# Editing a nanobody against Hfq

Our target is the RNA-binding protein Hfq from Armatimonadota.

Target sequence: MNKSPLNLQDMFLNQVRKENIGVTIYLIGGVQLRGHVRGFDAFTILLESVGKPTQLVYKHAVTSIVPARPVPNFYSEVHRELSGEKLEREQQPASTTTSQS

Starting nanobody, numbered sequentially along the chain, as is the target: QVQLVESGGGLVQAGGSLRLSCGASGTFFEFLFMGWYRQASGKQRELVASIIFEFYRYYADSVKGRFTISRDNAKNTVYLQMNSLKPEDTAVYYCKAVVLTISAITEYWGQGTQVTVSS

Predicted structure:
């Protein structure tokens, strides 16, 4: 019950920030920003890019965010949520690993 | 609005191969989830293969080792390479894509492409 779409956003952003995973942020209109998430709140994402001042990106301007490499503890639960499949018994969900927080 | 366009379906002999494509026209953003589902006549639609970004791939047991999902993010296109096709693979194949926005999960579905495998 605590796996709403908004929870998935926060989970993703927190993991890419914690693991220092680079992201590409797609904005409305097709503009792309590349960098690392340094923080976020309900409305904004703080993005650090090589050779640029840190940018404050408003979430409502974002259409998608893509990680540069695999994000730990993310995929099996997200797959279950987004696929619409009730897999008979998904391997113990990644959310029950040692990263249960 | 995003539209998904499937292609690559058709009639093929058992043992043959087909490559399905599903592209999102007119968009430059990337989907979180893209997947292929199939529905044989008189049966429920089932998930065949899916991919989250370029890093996580899932395959139904019935297609493991024969089907490969991939995506080209520059073209916003997902592919399903189907090898060693069997008559049991005959179905309408549907593409699904999902984007996660700040306020919602938005799903898009294609219209389907027929795959027919003759024995």
């Amino acid at each position: 019950m605590n796996k709403s779409p908004l929870n998935l956003q926060d989970m993703f952003l927190n993991q890419v920030r914690k693991e220092n995973i680079g992201v590409t942020i797609y904005l409305i209109g097709g503009v792309q920003l590349r960098g690392h998430v340094r923080g976020f709140d309900a409305f904004t994402i703080l993005l650090e890019s090589v050779g640029k001042p840190t940018q404050l990106v408003y979430k409502h301007a974002v259409t998608s965010i893509v990680p540069a490499r695999p994000v730990p503890n993310f995929y099996s639960e997200v797959h279950r949520e987004l696929s619409g499949e009730k897999l008979e018994r998904e391997q113990q969900p990644a959310s029950t690993t040692t990263s249960q927080s | 609005q995003v539209q998904l366009v499937e292609s690559g379906g058709g009639l093929v002999q058992a043992g043959g191969s087909l490559r399905l494509s599903c592209g999102a026209s007119g968009t430059f953003f990337e989907f979180l989830f893209m997947g292929w589902y199939r529905q044989a006549s008189g049966k429920q639609r089932e998930l065949v293969a899916s991919i989250i970004f370029e890093f996580y791939r899932y395959y139904a047991d019935s297609v493991k080792g024969r089907f490969t999902i991939s995506r080209d993010n520059a073209k916003n296109t997902v592919y399903l390479q189907m090898n060693s096709l069997k008559p049991e693979d005959t179905a309408v194949y549907y593409c699904k894509a999902v984007v996660l926005t700040i306020s919602a999960i938005t799903e898009y579905w294609g219209q389907g492409t027929q795959v027919t495998v003759s024995s």

All the structures here are computed, and every effect on binding is an estimate that no experiment has tested.

## 1. Glu30Asp

We begin in the nanobody's CDR1, where Glu30 lies against Tyr26 and Val66 on the target's strands. Our first mutant, Glu30Asp, keeps the charge and shortens the side chain by one carbon.

It ranks lower than the starting design, which remains our template, the best design so far. The model cannot place the mutant with confidence. Perhaps aspartate offers too little hydrocarbon to those two target residues and brings its charge too close to them.

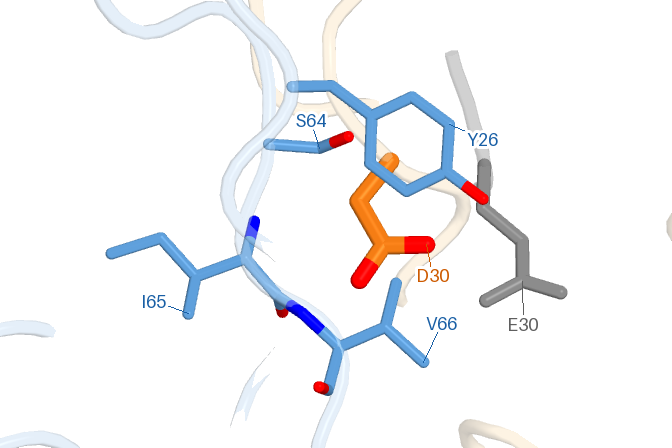
Glu30Asp on the template's pose near target Tyr26, Ser64, Ile65 and Val66, with the old side chain gray, the new one orange and the target blue. Only one of the repeated predictions is pictured each time, with dashes for its possible hydrogen bonds; the text counts only contacts that most of the models share.

## 2. Leu100Thr

Over in CDR3, Leu100 rests on Leu8 and Gln9 of a target helix. We try Leu100Thr, which is smaller and more polar.

Predicted affinity falls, so leucine stays. No reliable pose emerges, but a reasonable guess is that threonine is too short to cover this partly greasy helix surface.

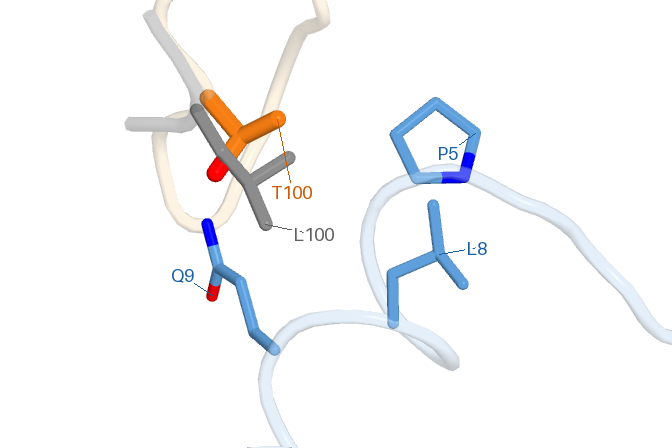
Leu100Thr on the template's pose, with target Pro5, Leu8 and Gln9.

## 3. Phe55Gln

Phe55, in CDR2, lies along the target's Pro67, Ala68, Arg69 and Pro70, where a strand runs into a loop. Phe55Gln exchanges its ring for a flexible amide.

The edit is predicted to be neutral, and we keep the template. Yet the nanobody now docks differently, and Gln55 has no lasting contact with the target. Because the pose has changed, the tie says little about how much the ring matters in the original arrangement.

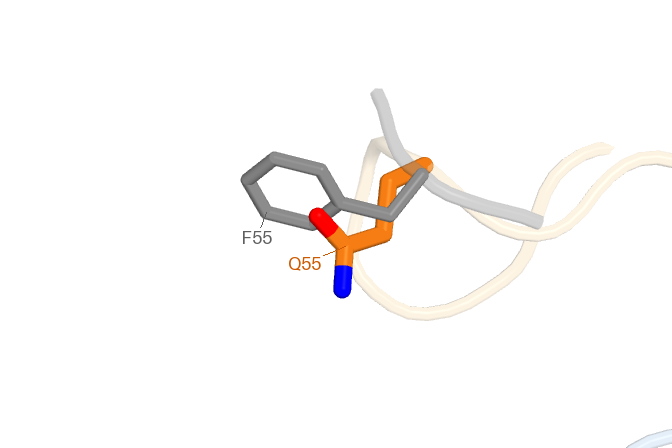
Phe55Gln, with the template laid onto the mutant's pose and no target residue near enough to draw.

## 4. Leu32Ser

Back in CDR1, Leu32 meets the target's Leu82, on a helix late in the chain. Leu32Ser puts a small hydroxyl side chain there.

This mutant is less likely to bind, by the model, and we set it aside. Its placement is uncertain. Two leucines shield each other from water well, and serine probably cannot provide that cover.

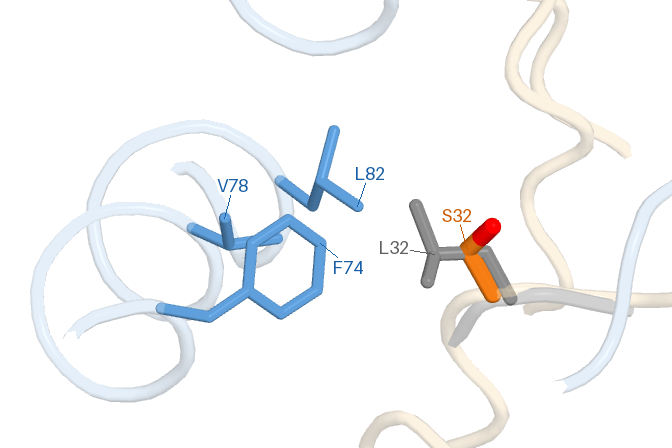
Leu32Ser on the template's pose, with target Phe74, Val78 and Leu82.

## 5. Tyr56Thr

On that same target helix, Tyr75 and His79 are both touched by Tyr56 of CDR2. The edit Tyr56Thr retains a hydroxyl and removes the ring.

It is predicted to be deleterious, so the template stands. The model finds no dependable pose. We can infer that a broad aromatic face suits the two target rings, which a short threonine would struggle to span.

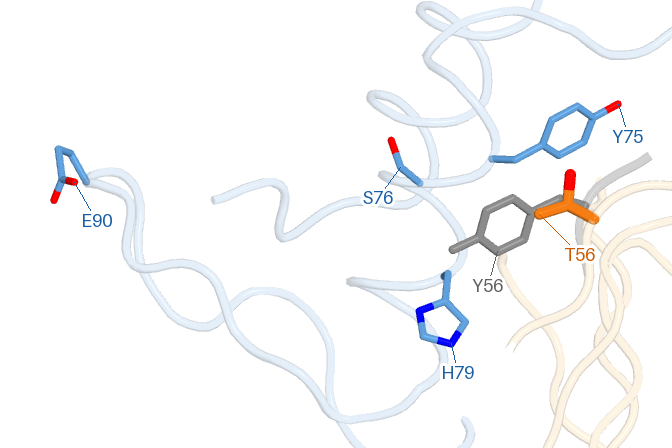
Tyr56Thr beside target Tyr75, Ser76, His79 and Glu90.

## 6. Glu30Lys

We return to the nanobody's Glu30, against target Tyr26 and Val66. Glu30Lys lengthens the side chain and reverses its charge.

Predicted affinity rises, and this mutant becomes the template. Lys30 keeps both contacts, and its backbone gains a hydrogen bond to the target's Ser64. No salt bridge appears. Taken with the aspartate result, this suggests that a long hydrocarbon stem fits here, lying across the strands while holding its charge clear.

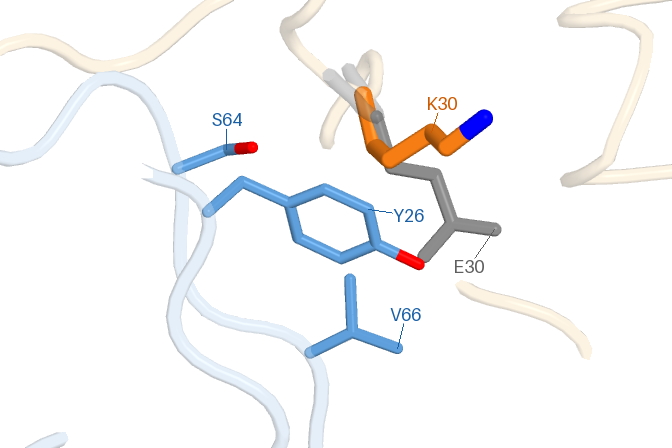
Glu30Lys beside target Tyr26, Ser64 and Val66.

## 7. Ile102Leu and Ser103Glu

Now we make two edits in CDR3, Ile102Leu and Ser103Glu. In the template, Ile102 leans on the target's Lys59, while Ser103 only grazes target Leu6 and Gln9.

The double mutant ranks higher, and both edits go forward. Leu102 nestles among the target's Gln9, Leu13, Ile45, Lys59 and Val62. Glu103 lies against target Lys59 and His60, and the neighboring Thr101 picks up target Thr63. Leucine seems to reach a largely hydrophobic pocket, and glutamate may suit the positive lysine nearby, but this mutant alone cannot divide the credit.

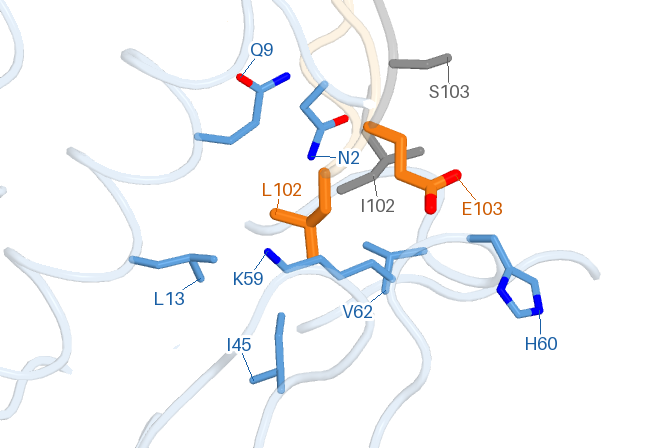
Ile102Leu and Ser103Glu among target Asn2, Gln9, Leu13, Ile45, Lys59, His60 and Val62.

## 8. Phe55Gly

In our present template, CDR2's Phe55 touches target Arg69, Pro70 and Tyr75. Phe55Gly removes the side chain altogether.

Predicted affinity falls steeply, and we keep phenylalanine. The model no longer settles on a pose. Glutamine was tolerated in an earlier template, though with different docking, so the ring may not be the whole story. Glycine could both give up the contacts and loosen the CDR2 backbone.

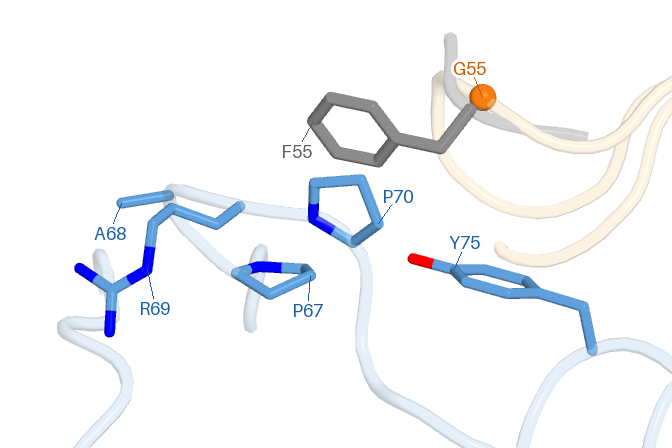
Phe55Gly on the template's pose, with target Pro67, Ala68, Arg69, Pro70 and Tyr75.

## 9. Phe55Tyr and Tyr58Glu

Staying in CDR2, we combine Phe55Tyr with Tyr58Glu. Phe55 sits against target Arg69, Pro70 and Tyr75, and Tyr58 against target His79.

The pair ranks about level with the template, and neither edit is adopted. Tyr55 preserves the ring's contacts and adds hydrogen bonds to the target backbone at Pro67 and Ala68. Glu58 still reaches His79. Those new bonds may only repay the cost of taking a hydroxyl out of water, or the two edits may cancel each other.

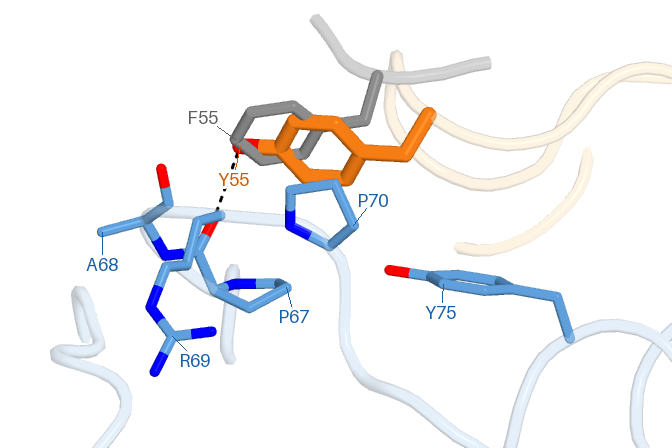
Phe55Tyr beside target Pro67, Ala68, Arg69, Pro70 and Tyr75.

## 10. Phe29His

Phe29 of CDR1 covers Thr63, on a target strand. With Phe29His, the ring becomes smaller and more polar.

The mutant ranks lower, and Phe29 stays. His29 still touches Thr63 and even forms a hydrogen bond to its backbone, but the nanobody's Thr101 loses its contact with that residue. Apparently the extra bond does not make up for the packing that the nonpolar ring supports.

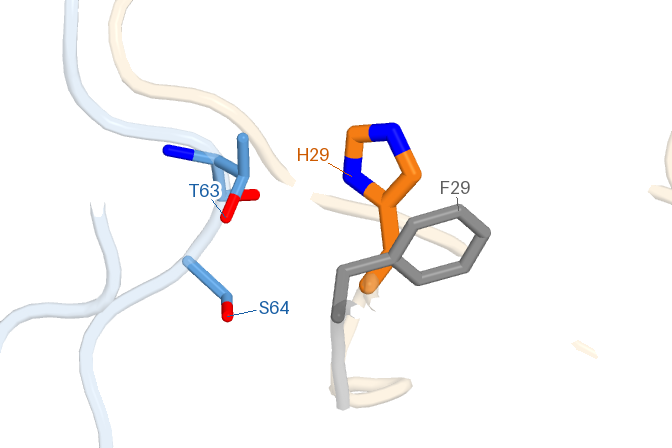
Phe29His beside target Thr63 and Ser64.

## 11. Phe53Gly

Phe53, in CDR2, is surrounded by the target's Phe12, Val66, Pro67 and Tyr75. Phe53Gly takes it down to the backbone.

The edit is predicted to be strongly deleterious, and the template is unchanged. No trustworthy pose remains. The ring bridges nonpolar residues from two helices and a strand, so removing it probably leaves a sizable gap, along with a more mobile loop.

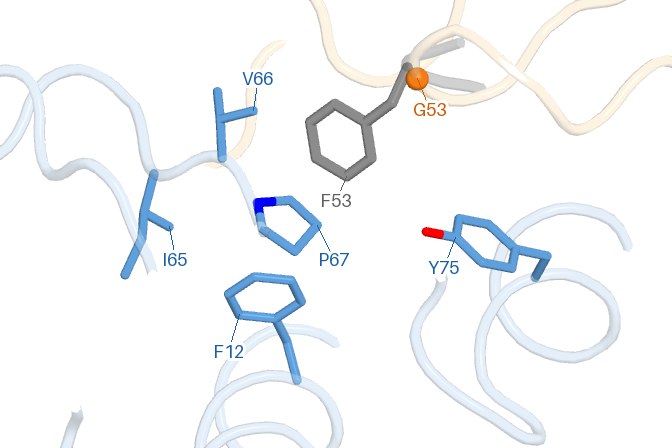
Phe53Gly on the template's pose, with target Phe12, Ile65, Val66, Pro67 and Tyr75.

## 12. Lys30Phe and Lys96Met

Next, two nanobody lysines become hydrophobic, through Lys30Phe and Lys96Met. Lys30 contacts target Tyr26 and Val66, with its backbone bonded to Ser64. Lys96, in CDR3, donates a hydrogen bond to the backbone of target Leu82.

By the model, this mutant is far less likely to bind, so both lysines stay. The pose shifts, leaving Phe30 with only Val66 and Met96 just brushing Leu82. In CDR3, Thr101 loses target Thr63, and Leu102 loses Gln9 and Leu13. Methionine cannot donate lysine's hydrogen bond, and a rigid ring may fit poorly at position 30, but we cannot say which edit does the damage.

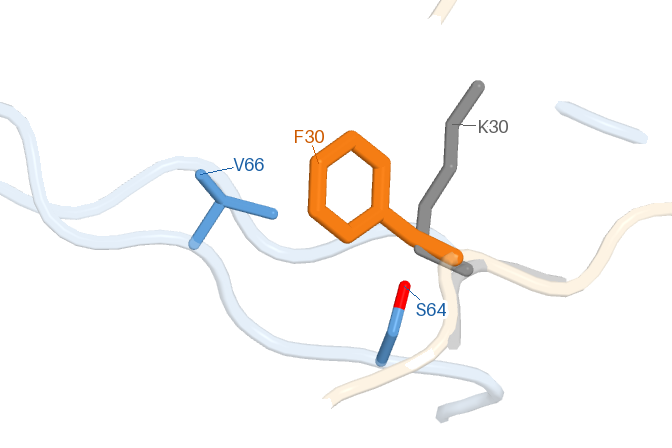
Lys30Phe beside target Ser64 and Val66, with the template laid onto the mutant's pose.

## 13. Leu102Gly

Consider CDR3's Leu102, enclosed by target Gln9, Leu13, Ile45, Lys59 and Val62. Leu102Gly deletes that side chain.

Predicted affinity decreases, and we retain leucine. Gly102 uses its backbone to make hydrogen bonds to Gln9 and to the backbone of Val62, while the nanobody's Leu100 loses target Leu8. The flexible loop seems to find partial compensation, though not enough for an empty pocket.

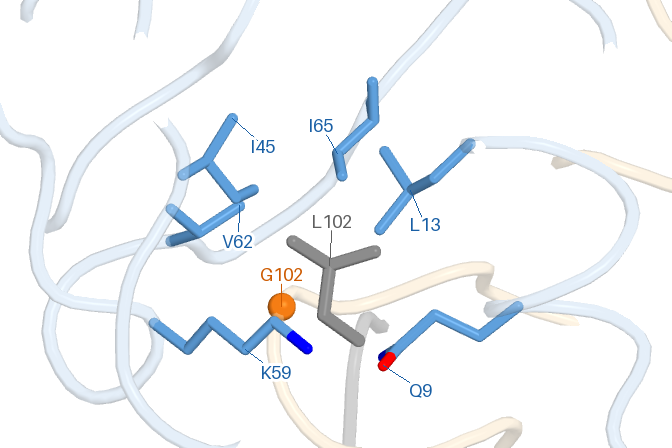
Leu102Gly among target Gln9, Leu13, Ile45, Lys59, Val62 and Ile65.

## 14. Lys30Pro

Lys30 in CDR1 has its side chain on target Tyr26 and Val66 and its backbone bonded to Ser64. Lys30Pro ties the side chain back onto the backbone.

This ranks lower, leaving the template as it was. Pro30 keeps Tyr26 and Val66, but the Ser64 bond is gone. Proline has no amide hydrogen and restricts the loop's shape, and either property could explain the loss.

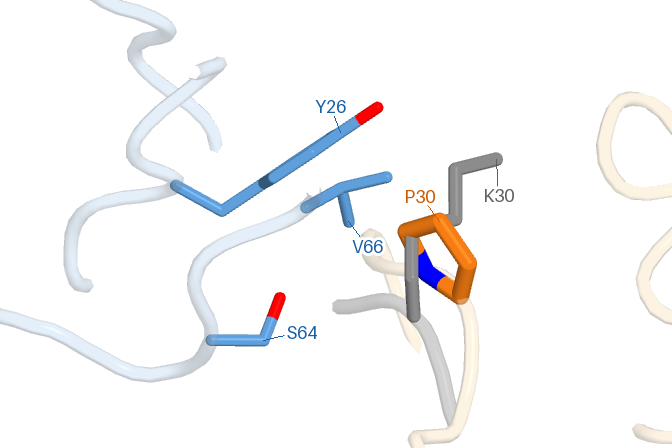
Lys30Pro beside target Tyr26, Ser64 and Val66.

## 15. Thr101Ser

Thr101, in CDR3, touches the target's Thr63 and makes a backbone hydrogen bond to its Gln9. Thr101Ser removes a single methyl group.

The edit is predicted to be beneficial, and we have a new template. Ser101 keeps both interactions, while the nanobody's Leu100 loses target Leu8. The contacts do not explain the gain, although an unbranched side chain might let the loop settle with less strain.

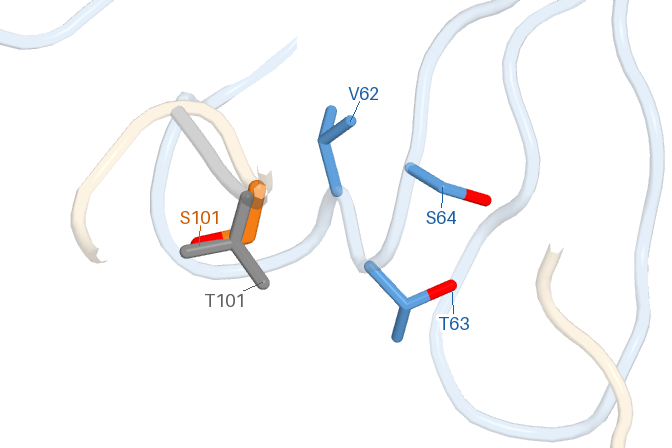
Thr101Ser beside target Val62, Thr63 and Ser64.

## 16. Leu102Ile

With Ser101 in place, Leu102 still occupies the target pocket formed by Gln9, Leu13, Ile45, Lys59 and Val62. Leu102Ile restores the starting residue, an isomer of leucine.

Predicted affinity decreases sharply, so leucine stays. Ile102 sits against Lys59 and His60, with a backbone bond to Gln9, and misses the pocket's hydrophobic residues. The nanobody's Ile105 gains target Leu8, but its Leu32, Ser101 and Glu103 lose Val78, Thr63 and Lys59, respectively.

Here leucine's contribution is isolated, and shape looks decisive. Isoleucine branches right beside the backbone, which probably hinders its entry.

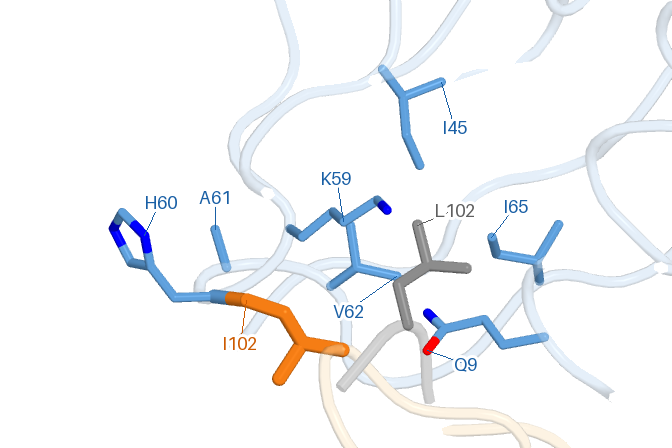
Leu102Ile among target Gln9, Ile45, Lys59, His60, Ala61, Val62 and Ile65.

## 17. Leu102Ser

We stay with the nanobody's Leu102 and the pocket around target Leu13, Ile45 and Val62. Leu102Ser offers it a small, polar side chain.

The mutant ranks far lower and is dropped. Ser102 makes no consistent target contact, Ser101 loses its bond to target Gln9, and Leu32 loses target Val78. Serine appears neither to fill the pocket nor to manage the backbone bonds that may have softened the loss with glycine.

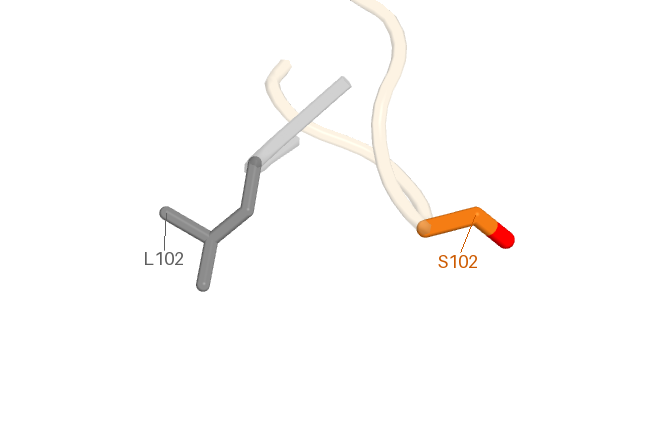
Leu102Ser, with the template laid onto the mutant's pose and no target residue near enough to draw.

## 18. Ser101Lys and Leu102Phe

Ser101Lys and Leu102Phe enlarge two CDR3 neighbors together. Ser101 touches target Thr63 and bonds to Gln9 through its backbone, while Leu102 fills the adjacent pocket.

The combination is predicted to be deleterious, and we keep the template. Lys101 only skims Gln9 and Thr63, and Phe102 lies outside the pocket, on target Lys59 and His60. The nanobody's Leu100 regains target Leu8, but its Leu32, Phe55 and Glu103 lose Val78, Tyr75 and Lys59, respectively. Either new side chain could be too bulky for this spot.

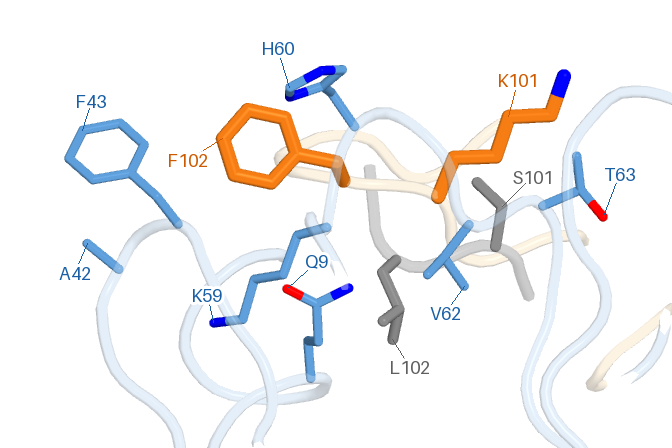
Ser101Lys and Leu102Phe among target Gln9, Ala42, Phe43, Lys59, His60, Val62 and Thr63.

## 19. Ser101Asp

In Ser101Asp, the CDR3 serine that meets target Gln9 and Thr63 gives way to a short, negatively charged residue.

Predicted affinity falls a long way, and serine stays. The pose moves, and Asp101 has no stable partner. CDR1's Phe28, Phe29 and Lys30 lose target Gly30, Thr63 and Tyr26, respectively. New contacts from Phe53 to target Val78, Lys96 to the Ser83 backbone and Ile105 to Leu6 do not compensate. This position probably has little room for a charge that needs water around it.

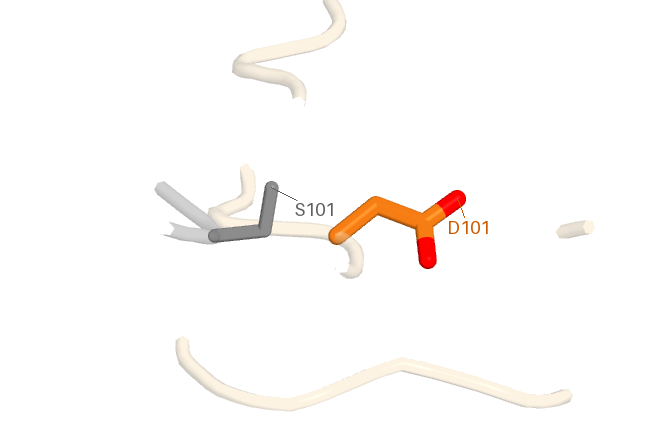
Ser101Asp, with the template laid onto the mutant's pose and no target residue near enough to draw.

## What this target wants from a binder

The best design is mutant 15, carrying Glu30Lys, Thr101Ser, Ile102Leu and Ser103Glu. It ranks far higher than the starting nanobody, and the model is confident of its interface.

Final sequence: QVQLVESGGGLVQAGGSLRLSCGASGTFFKFLFMGWYRQASGKQRELVASIIFEFYRYYADSVKGRFTISRDNAKNTVYLQMNSLKPEDTAVYYCKAVVLSLEAITEYWGQGTQVTVSS

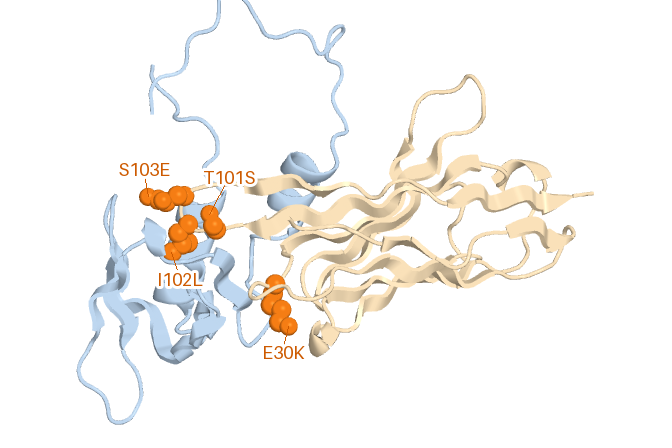
The final complex, with the target pale blue, the nanobody pale orange and the side chains that differ from the start as orange spheres.

In CDR3, the predictions favor leucine at 102, reaching the target pocket around Leu13, Ile45 and Val62. Smaller replacements and even isoleucine fare worse. They favor a small, uncharged residue at 101 and leucine over threonine at 100. Glu103 lies against target Lys59 and His60, though its own contribution was never isolated.

Along the target's strands, they favor a nonpolar ring at CDR1 position 29 and a long, flexible lysine at 30, with its backbone bonded to Ser64. In CDR2, they favor phenylalanine at 53 for the patch around target Phe12 and Val66. Position 55 is more accommodating, although only rings were seen to keep its contacts.

On the target helix from Tyr75 to Ser83, the predictions favor retaining the nanobody's Leu32 and Tyr56. Its Lys96 and framework Tyr37 bond to that helix's backbone and Ser50 to His79, though none was tested alone.

The predictions argue against stripping these hydrophobic and aromatic side chains, against aspartate at 30 or 101, and against proline at 30. Extra hydrogen bonds do not ensure a higher predicted affinity, and the model most consistently favors side chains whose shape fits the target's nonpolar surfaces.